Client: How does a binder grip a surface where arginines and lysines surround small hydrophobic patches? It has to accommodate the charge while covering the nonpolar parts. My target is Protein ninG: MNAYIRERDRHLPCVSCGTFDSAQWDAGHYRTTAAAPQLRFDERNIHKQCVVCNQYKSGNLVPYRVELINRIGQEAVDEIESNHSRHRWTVEECKAIKAEYQQKLKDLRNSRSEAA

The starting minibinder is: MLEETLELVEEILENLDELFYAPDKSDLIRFLNQAADMAYEYASDEIGNTAQDALSAAVLSTDEDAERDYETIKRSLEKVAELLKEKIEEENQ

A model of the two together, with the target as the first chain:
Amino acid sequence: MNAYIRERDRHLPCVSCGTFDSAQWDAGHYRTTAAAPQLRFDERNIHKQCVVCNQYKSGNLVPYRVELINRIGQEAVDEIESNHSRHRWTVEECKAIKAEYQQKLKDLRNSRSEAA
Amino acid sequence: MLEETLELVEEILENLDELFYAPDKSDLIRFLNQAADMAYEYASDEIGNTAQDALSAAVLSTDEDAERDYETIKRSLEKVAELLKEKIEEENQ
């Protein structure tokens, strides 16, 4: 999944600080997996983020939210923020997520090669 | 059961190189699933969710991101161990 998010957002800057320059790119969660495990694999909750913002600024969430509204719209951000359901991910569910996003990554890379 | 959970987490950490870089990660995944189960049952949702970060990273791991996946697992388990030690101290007071 993380490679898919980095490829999806390949041409975008860090979601929270807007830099185009980072030695490493993370797939940063808006709502953390500790606080919102049900959103762990929700694409709307995950965006390309620089290492500084994600790892050293605890996700840099105030500017993250501002840009998130621009990318996915206010209604989707409200849905993410109001989601308080709880979900415990099984090994089998994680395997299914892996397979789904390996295919989505392959398709995304193929579509970009054909468009080039 | 907190102490047993901590012991399992520390044992995974001590052997993480062997478990992660083995030809098959099935042992790592099994041990992480057990640690997550124990954290949820005996500790807290916060600790369980943190252990789940390690489990999901191991299951979703790819060769492309292996170094990142390893570091995610290690950091998550180190945090789990830290939180477990704090909780054990609280219960002993």

Consultant: Every verdict on binding here is a prediction from a modeled interface, so structures and outcomes alike are computed rather than measured. The binder's third helix supplies most contacts. Its Asn49 and Asp53 engage target Arg40 and the nearby loop, while its Leu55, Val59 and Leu60 cover a patch including target Phe41, Val91 and Cys94. Each step makes replacements in the template, meaning the best design so far.

Client: What happens with D53W/R68Q?

Consultant: Predicted binding is greatly reduced. Binder Asp53 has a hydrogen bond to target Thr33 and a salt bridge to Arg40; tryptophan merely rests against those residues and His29. Binder Gln68 removes a positive charge near target Arg6 and touches Gln24, but loses a hydrogen bond to the Trp25 backbone. The lost polar contacts are a plausible cause, and the template stays.

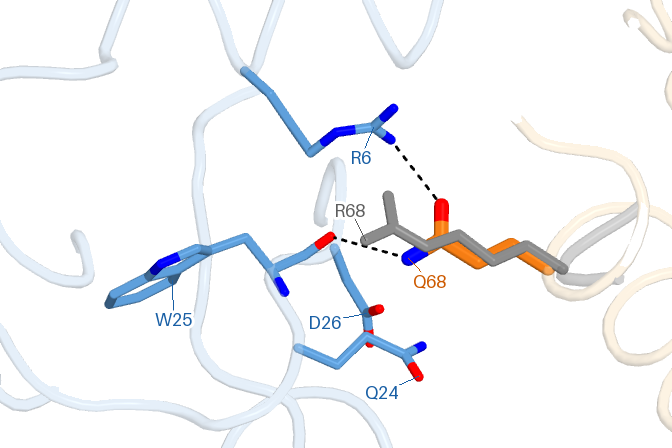
R68Q near target Arg6, Gln24, Trp25 and Asp26, with the old side chain gray, the new one orange and target residues blue. Here and below, any dashes link polar atoms that lie close in one sampled model; the discussion ignores those that don't recur across predictions.

Client: How about D53N/E64R?

Consultant: That scores far below the template, and the binder cannot be placed reliably. Asparagine lacks the charge that pairs with target Arg40, while arginine puts a positive charge where binder Glu64 pairs with target Arg109. Both probably suit this basic surface poorly.

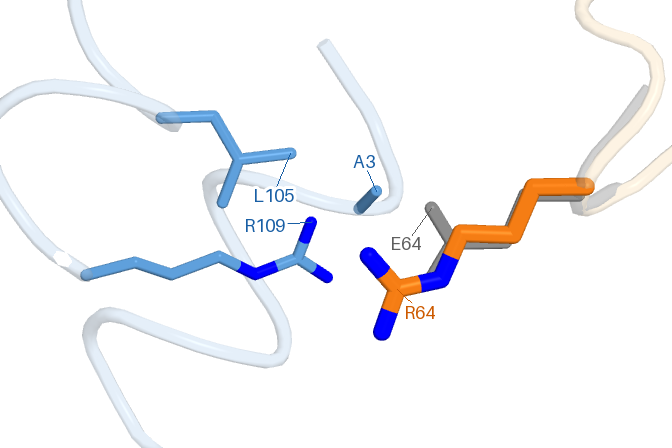
E64R overlaid on the earlier pose, near target Ala3, Leu105 and Arg109.

Client: What does E46Y/G48H do?

Consultant: It is predicted to boost binding and becomes the template. Neither original residue holds a steady contact, whereas binder Tyr46 lies against target Ala34 and binder His48 against target Arg88. Flat rings can cover a methyl group or an arginine's side chain, which may outweigh the contacts lost at binder Gln52 and Arg68. Neither replacement can be credited alone.

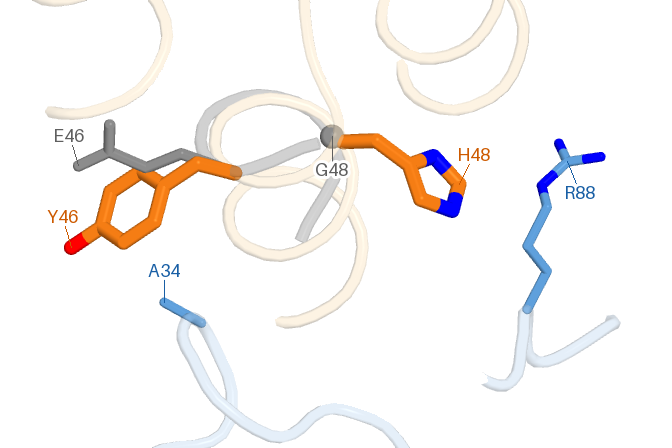
E46Y/G48H with target Ala34 and Arg88.

Client: And L55R/L60P/R68Y?

Consultant: This variant is much less likely to bind, by the model, and has no dependable bound arrangement. In the template, binder Leu55 covers target Val91, and binder Leu60 meets target Phe41, Cys94 and Lys98. Arginine brings charge to that patch, and proline may distort the helix. Any effect of binder Tyr68 is obscured.

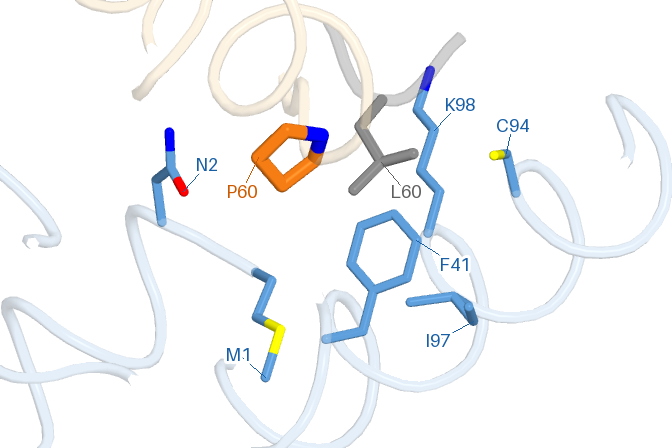
L60P with target Phe41, Cys94, Ile97 and Lys98.

Client: Where does D27P/D37E/S56A land?

Consultant: Predicted binding is improved, and all three replacements enter the template. Binder position 27 still has no steady contact, Glu37 preserves the salt bridge to target Arg88, and binder Ala56, like serine, only grazes target Arg40, Phe41 and Cys94. The contacts don't explain the gain, though alanine's preference for helices might contribute.

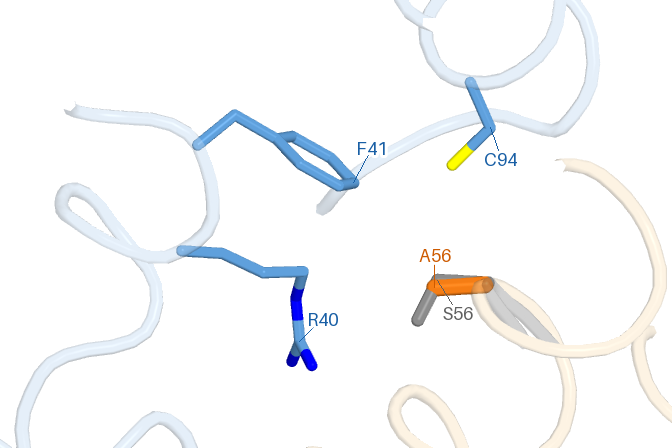
S56A beside target Arg40, Phe41 and Cys94.

Client: What follows from N49D/L55V?

Consultant: The pair is predicted to be severely damaging, leaving the binding geometry uncertain. Binder Asn49 sits against target Ala34 and Pro37 and hydrogen-bonds to the Ala34 backbone; aspartate's side chain cannot donate such a bond. Valine may also fall short of target Val91. A basic target apparently does not welcome acid everywhere, although the two effects are entangled.

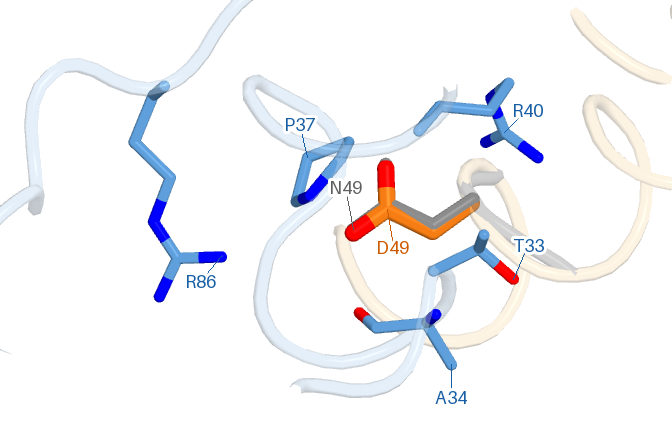
N49D superimposed on the earlier pose, near target Ala34, Pro37 and Arg40.

Client: How does Q52N/A56V fare?

Consultant: It scores far below the template. Binder Asn52 keeps glutamine's hydrogen bond to the target Trp89 backbone and adds one to Arg40, but loses the packing against Trp89. Binder Val56 presses on target Arg40, Phe41 and Cys94, while binder Asn33 leaves target Val91. Branched valine may crowd a tight space, so added contact need not mean better fit.

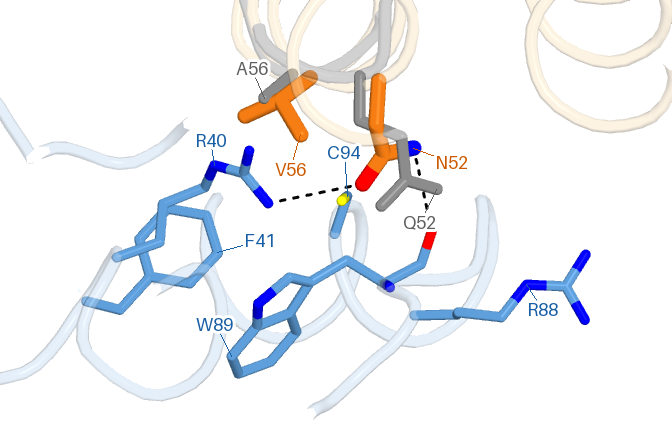
Q52N/A56V among target Arg40, Phe41, Trp89 and Cys94.

Client: What about Y46Q/D53L/R68P?

Consultant: Predicted binding is sharply reduced, with no trustworthy placement. The binder gives up its ring against target Ala34 and its carboxylate for target Thr33 and Arg40. Proline could also disrupt the binder's fourth helix. Any of these might be responsible.

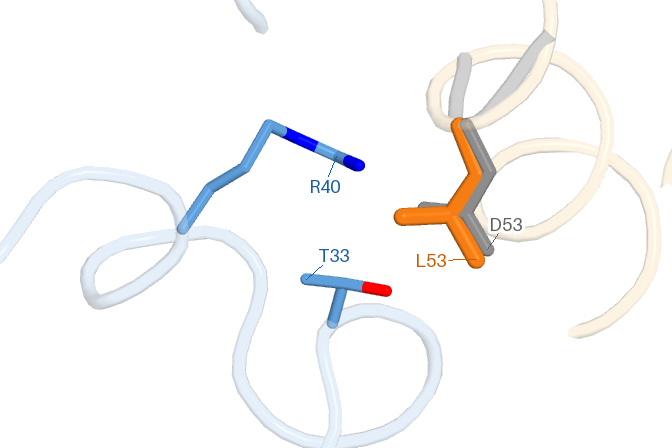
D53L mapped onto the earlier pose beside target Thr33 and Arg40.

Client: Suppose the step is L60R/S61R?

Consultant: That is predicted to diminish binding greatly, and no convincing complex emerges. Binder Leu60 normally covers target Phe41 and Cys94, and the backbone of binder Ser61 hydrogen-bonds to target Lys98. Arginines probably spoil the hydrophobic fit and repel that lysine.

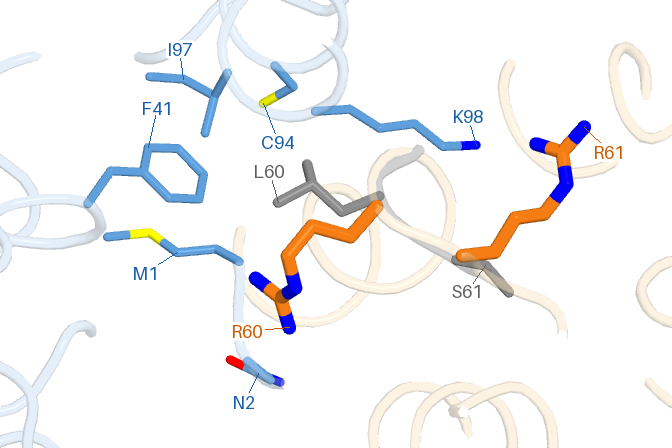
L60R/S61R overlaid on the earlier pose, near target Phe41, Cys94 and Lys98.

Client: What comes of D45W/R68Q?

Consultant: It is predicted to be advantageous and is carried forward. Binder Asp45, initially paired with target Arg86, has no steady partner by this stage; tryptophan spreads across target Pro37, Arg86 and Arg88. Binder Gln68 replaces a like-charge approach to target Arg6 with a hydrogen bond to Asp26. R68Q also appears in the first step, which suggests that D53W drives that loss.

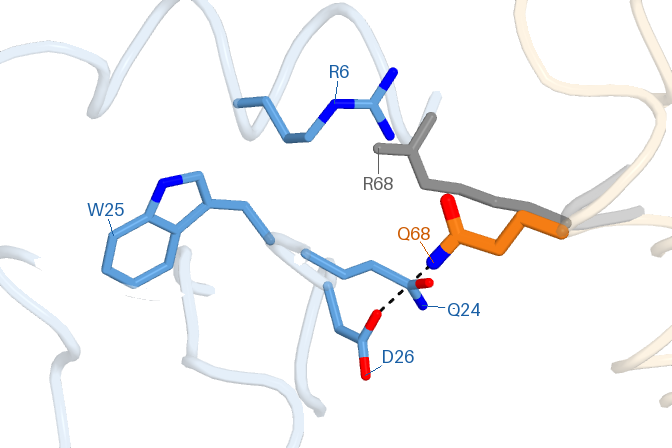
R68Q with target Arg6, Gln24, Trp25 and Asp26.

Client: And Y46F/R75G?

Consultant: Predicted binding is essentially unchanged, so the template stays. Phenylalanine meets target Ala34 as tyrosine does, suggesting the hydroxyl is dispensable. Binder Arg75 only brushes target Gln55, and losing that touch appears to cost little.

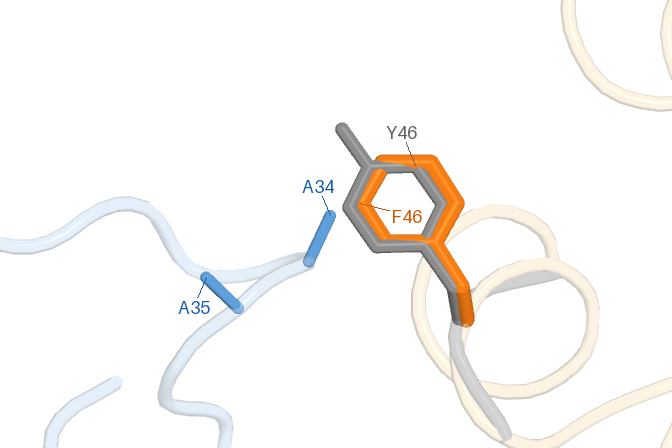
Y46F next to target Ala34 and Ala35.

Client: How does Y46Q/A56L compare?

Consultant: By the model, it is far less likely to bind. Binder Gln46 loses the contact with target Ala34. Binder Leu56 reaches target Arg40, Trp89 and Cys94, but binder Asn49 loses its backbone hydrogen bond to target Arg40, and binder Gln52 no longer nestles against target Trp89. Despite some new contacts elsewhere, leucine may be wedging the surfaces apart.

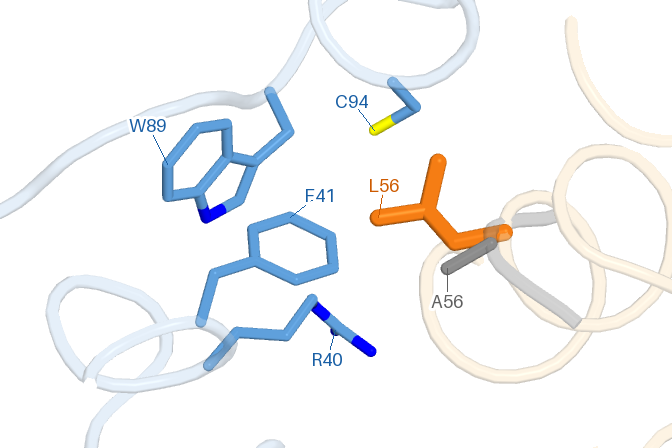
A56L among target Arg40, Phe41, Trp89 and Cys94.

Client: What is the verdict on E37W/A56Y?

Consultant: It is predicted to be very damaging. Binder Trp37 touches target Arg88 but forfeits the salt bridge. Binder Tyr56 contacts target Arg40, Trp89 and Cys94 and bonds to the Trp89 backbone, while binder Gln52 loses its own bond there and binder Asn49 loses its bond to target Arg40. Bulk at position 56 again seems to displace its neighbors, though it is never tested alone.

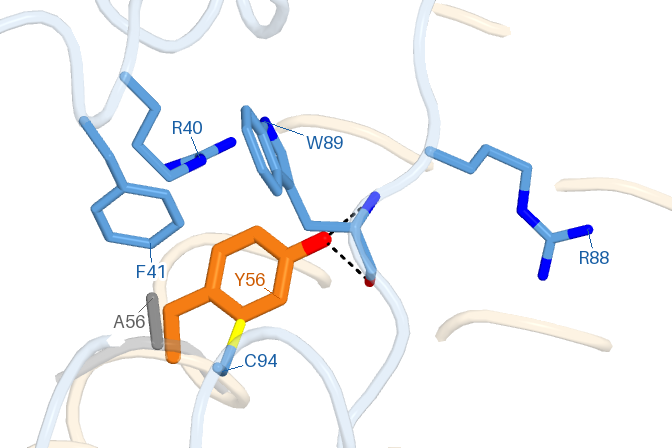
A56Y with target Arg40, Phe41, Trp89 and Cys94.

Client: What happens with W45D/H48G/Q68R?

Consultant: Restoring these starting residues scores below the template. Binder Asp45 forms a salt bridge with target Arg88, but binder Glu37 loses its own. The ring contacts with target Pro37, Arg86 and Arg88 disappear, and binder Arg68 again approaches target Arg6. This supports the earlier replacements as a group.

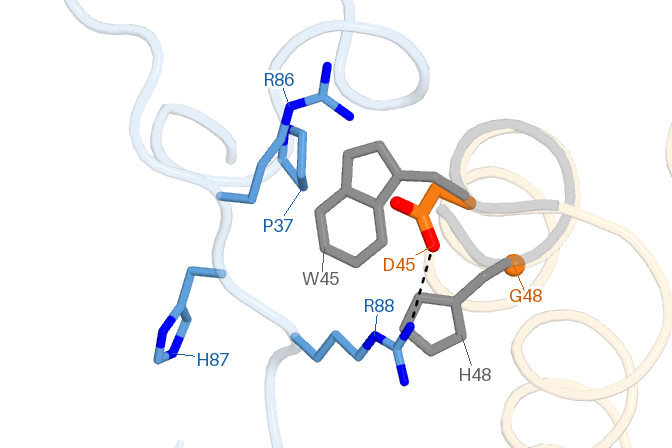
W45D/H48G near target Pro37, Arg86, His87 and Arg88.

Client: How about Y46R/Q52D?

Consultant: Predicted binding is heavily reduced, and the binder's position is unresolved. Arginine replaces the ring on target Ala34 and adds positive charge near a basic surface. Aspartate is shorter than binder Gln52 and lacks its amide donor, so it probably cannot keep the same hold on target Trp89.

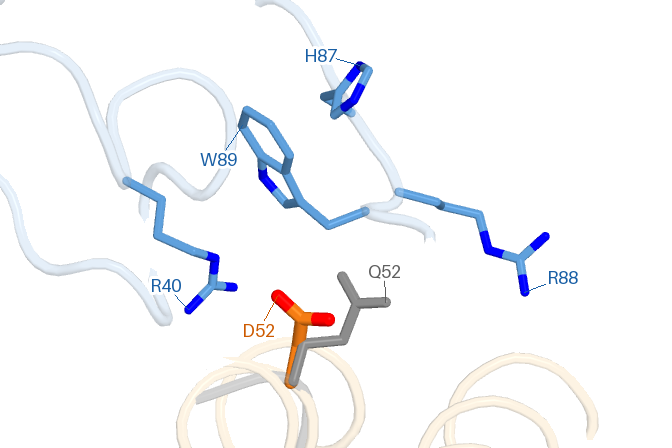
Q52D placed on the earlier pose, near target Arg40, Arg88 and Trp89.

Client: And N49R/D53L?

Consultant: The pair is predicted to diminish binding steeply, with no reliable complex to inspect. Binder Asn49 and Asp53 make compact polar contacts with target Thr33, Ala34 and Arg40. A long cation probably fits that loop poorly, and leucine's side chain offers neither a hydrogen bond nor a salt bridge.

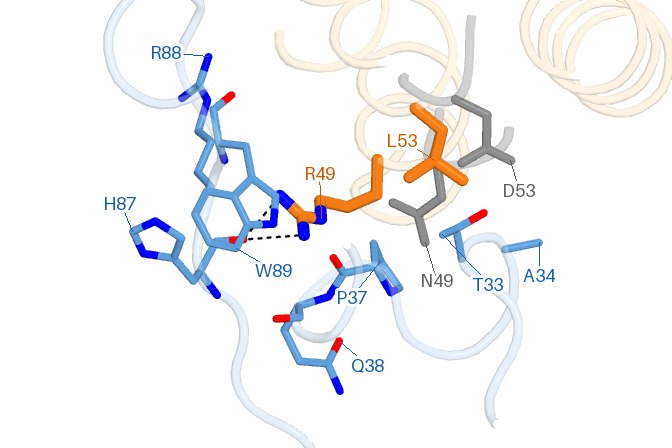
N49R/D53L with target Thr33, Ala34, Pro37 and Trp89.

Client: What does W45E/Q68A give?

Consultant: It scores below the template. Binder Glu45 gains a salt bridge to target Arg86 but loses tryptophan's broad coverage, and binder Ala68 loses the hydrogen bond to target Asp26. The new charge pair apparently cannot repay the combined loss.

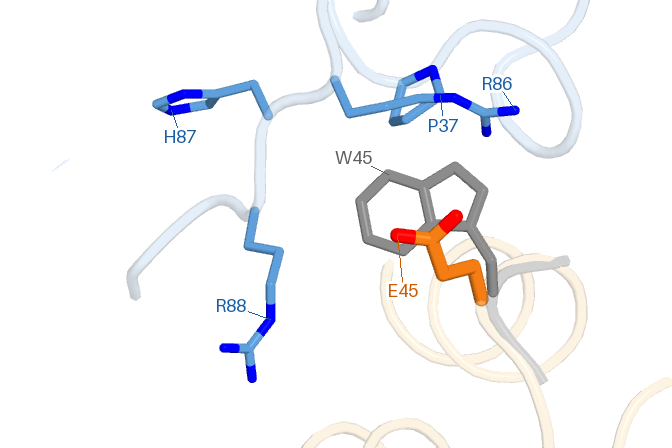
W45E beside target Pro37, Arg86, His87 and Arg88.

Client: Which design comes out best overall?

Consultant: The template carrying D27P/D37E/D45W/E46Y/G48H/S56A/R68Q scores far above the start and has a confidently predicted interface. Its sequence is: MLEETLELVEEILENLDELFYAPDKSPLIRFLNQAAEMAYEYASWYIHNTAQDALAAAVLSTDEDAEQDYETIKRSLEKVAELLKEKIEEENQ

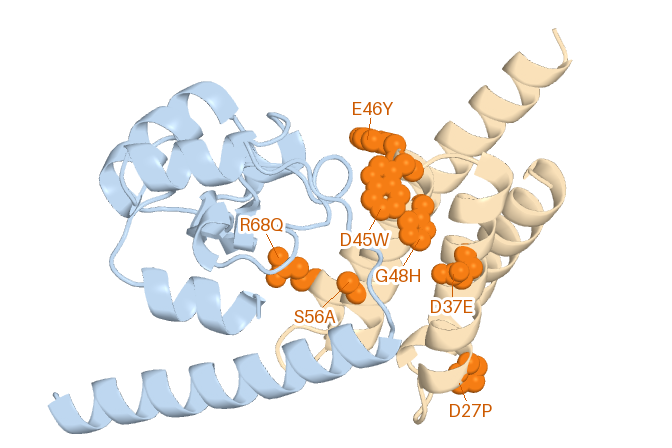
The final complex, with the target pale blue, the binder pale orange and side chains that differ from the start as orange spheres.

Client: So what does this target want from a binder?

Consultant: The predictions favor a precise polar center: binder Asn49 for the loop around target Ala34, binder Asp53 for target Thr33 and Arg40, and binder Gln52 for target Trp89. Beside it, they favor a small residue such as alanine at binder position 56, with leucines at 55 and 60 covering target Val91, Phe41 and Cys94.

Around that center, they favor rings at binder positions 45, 46 and 48, lying over target Ala34, Pro37, Arg86 and Arg88; tyrosine or phenylalanine serves at 46. The best design also keeps acids at 37, 64 and 65, facing target Arg88, Arg109 and Arg6, and has a neutral amide at 68 for target Asp26.

Because the replacements come in groups, these individual preferences remain inferences. Taken together, the predictions argue against bulk at 56, removing the acid at 53, putting proline into the contacting stretches of the third and fourth helices, and adding arginine opposite the target's hydrophobic patch or positive charges.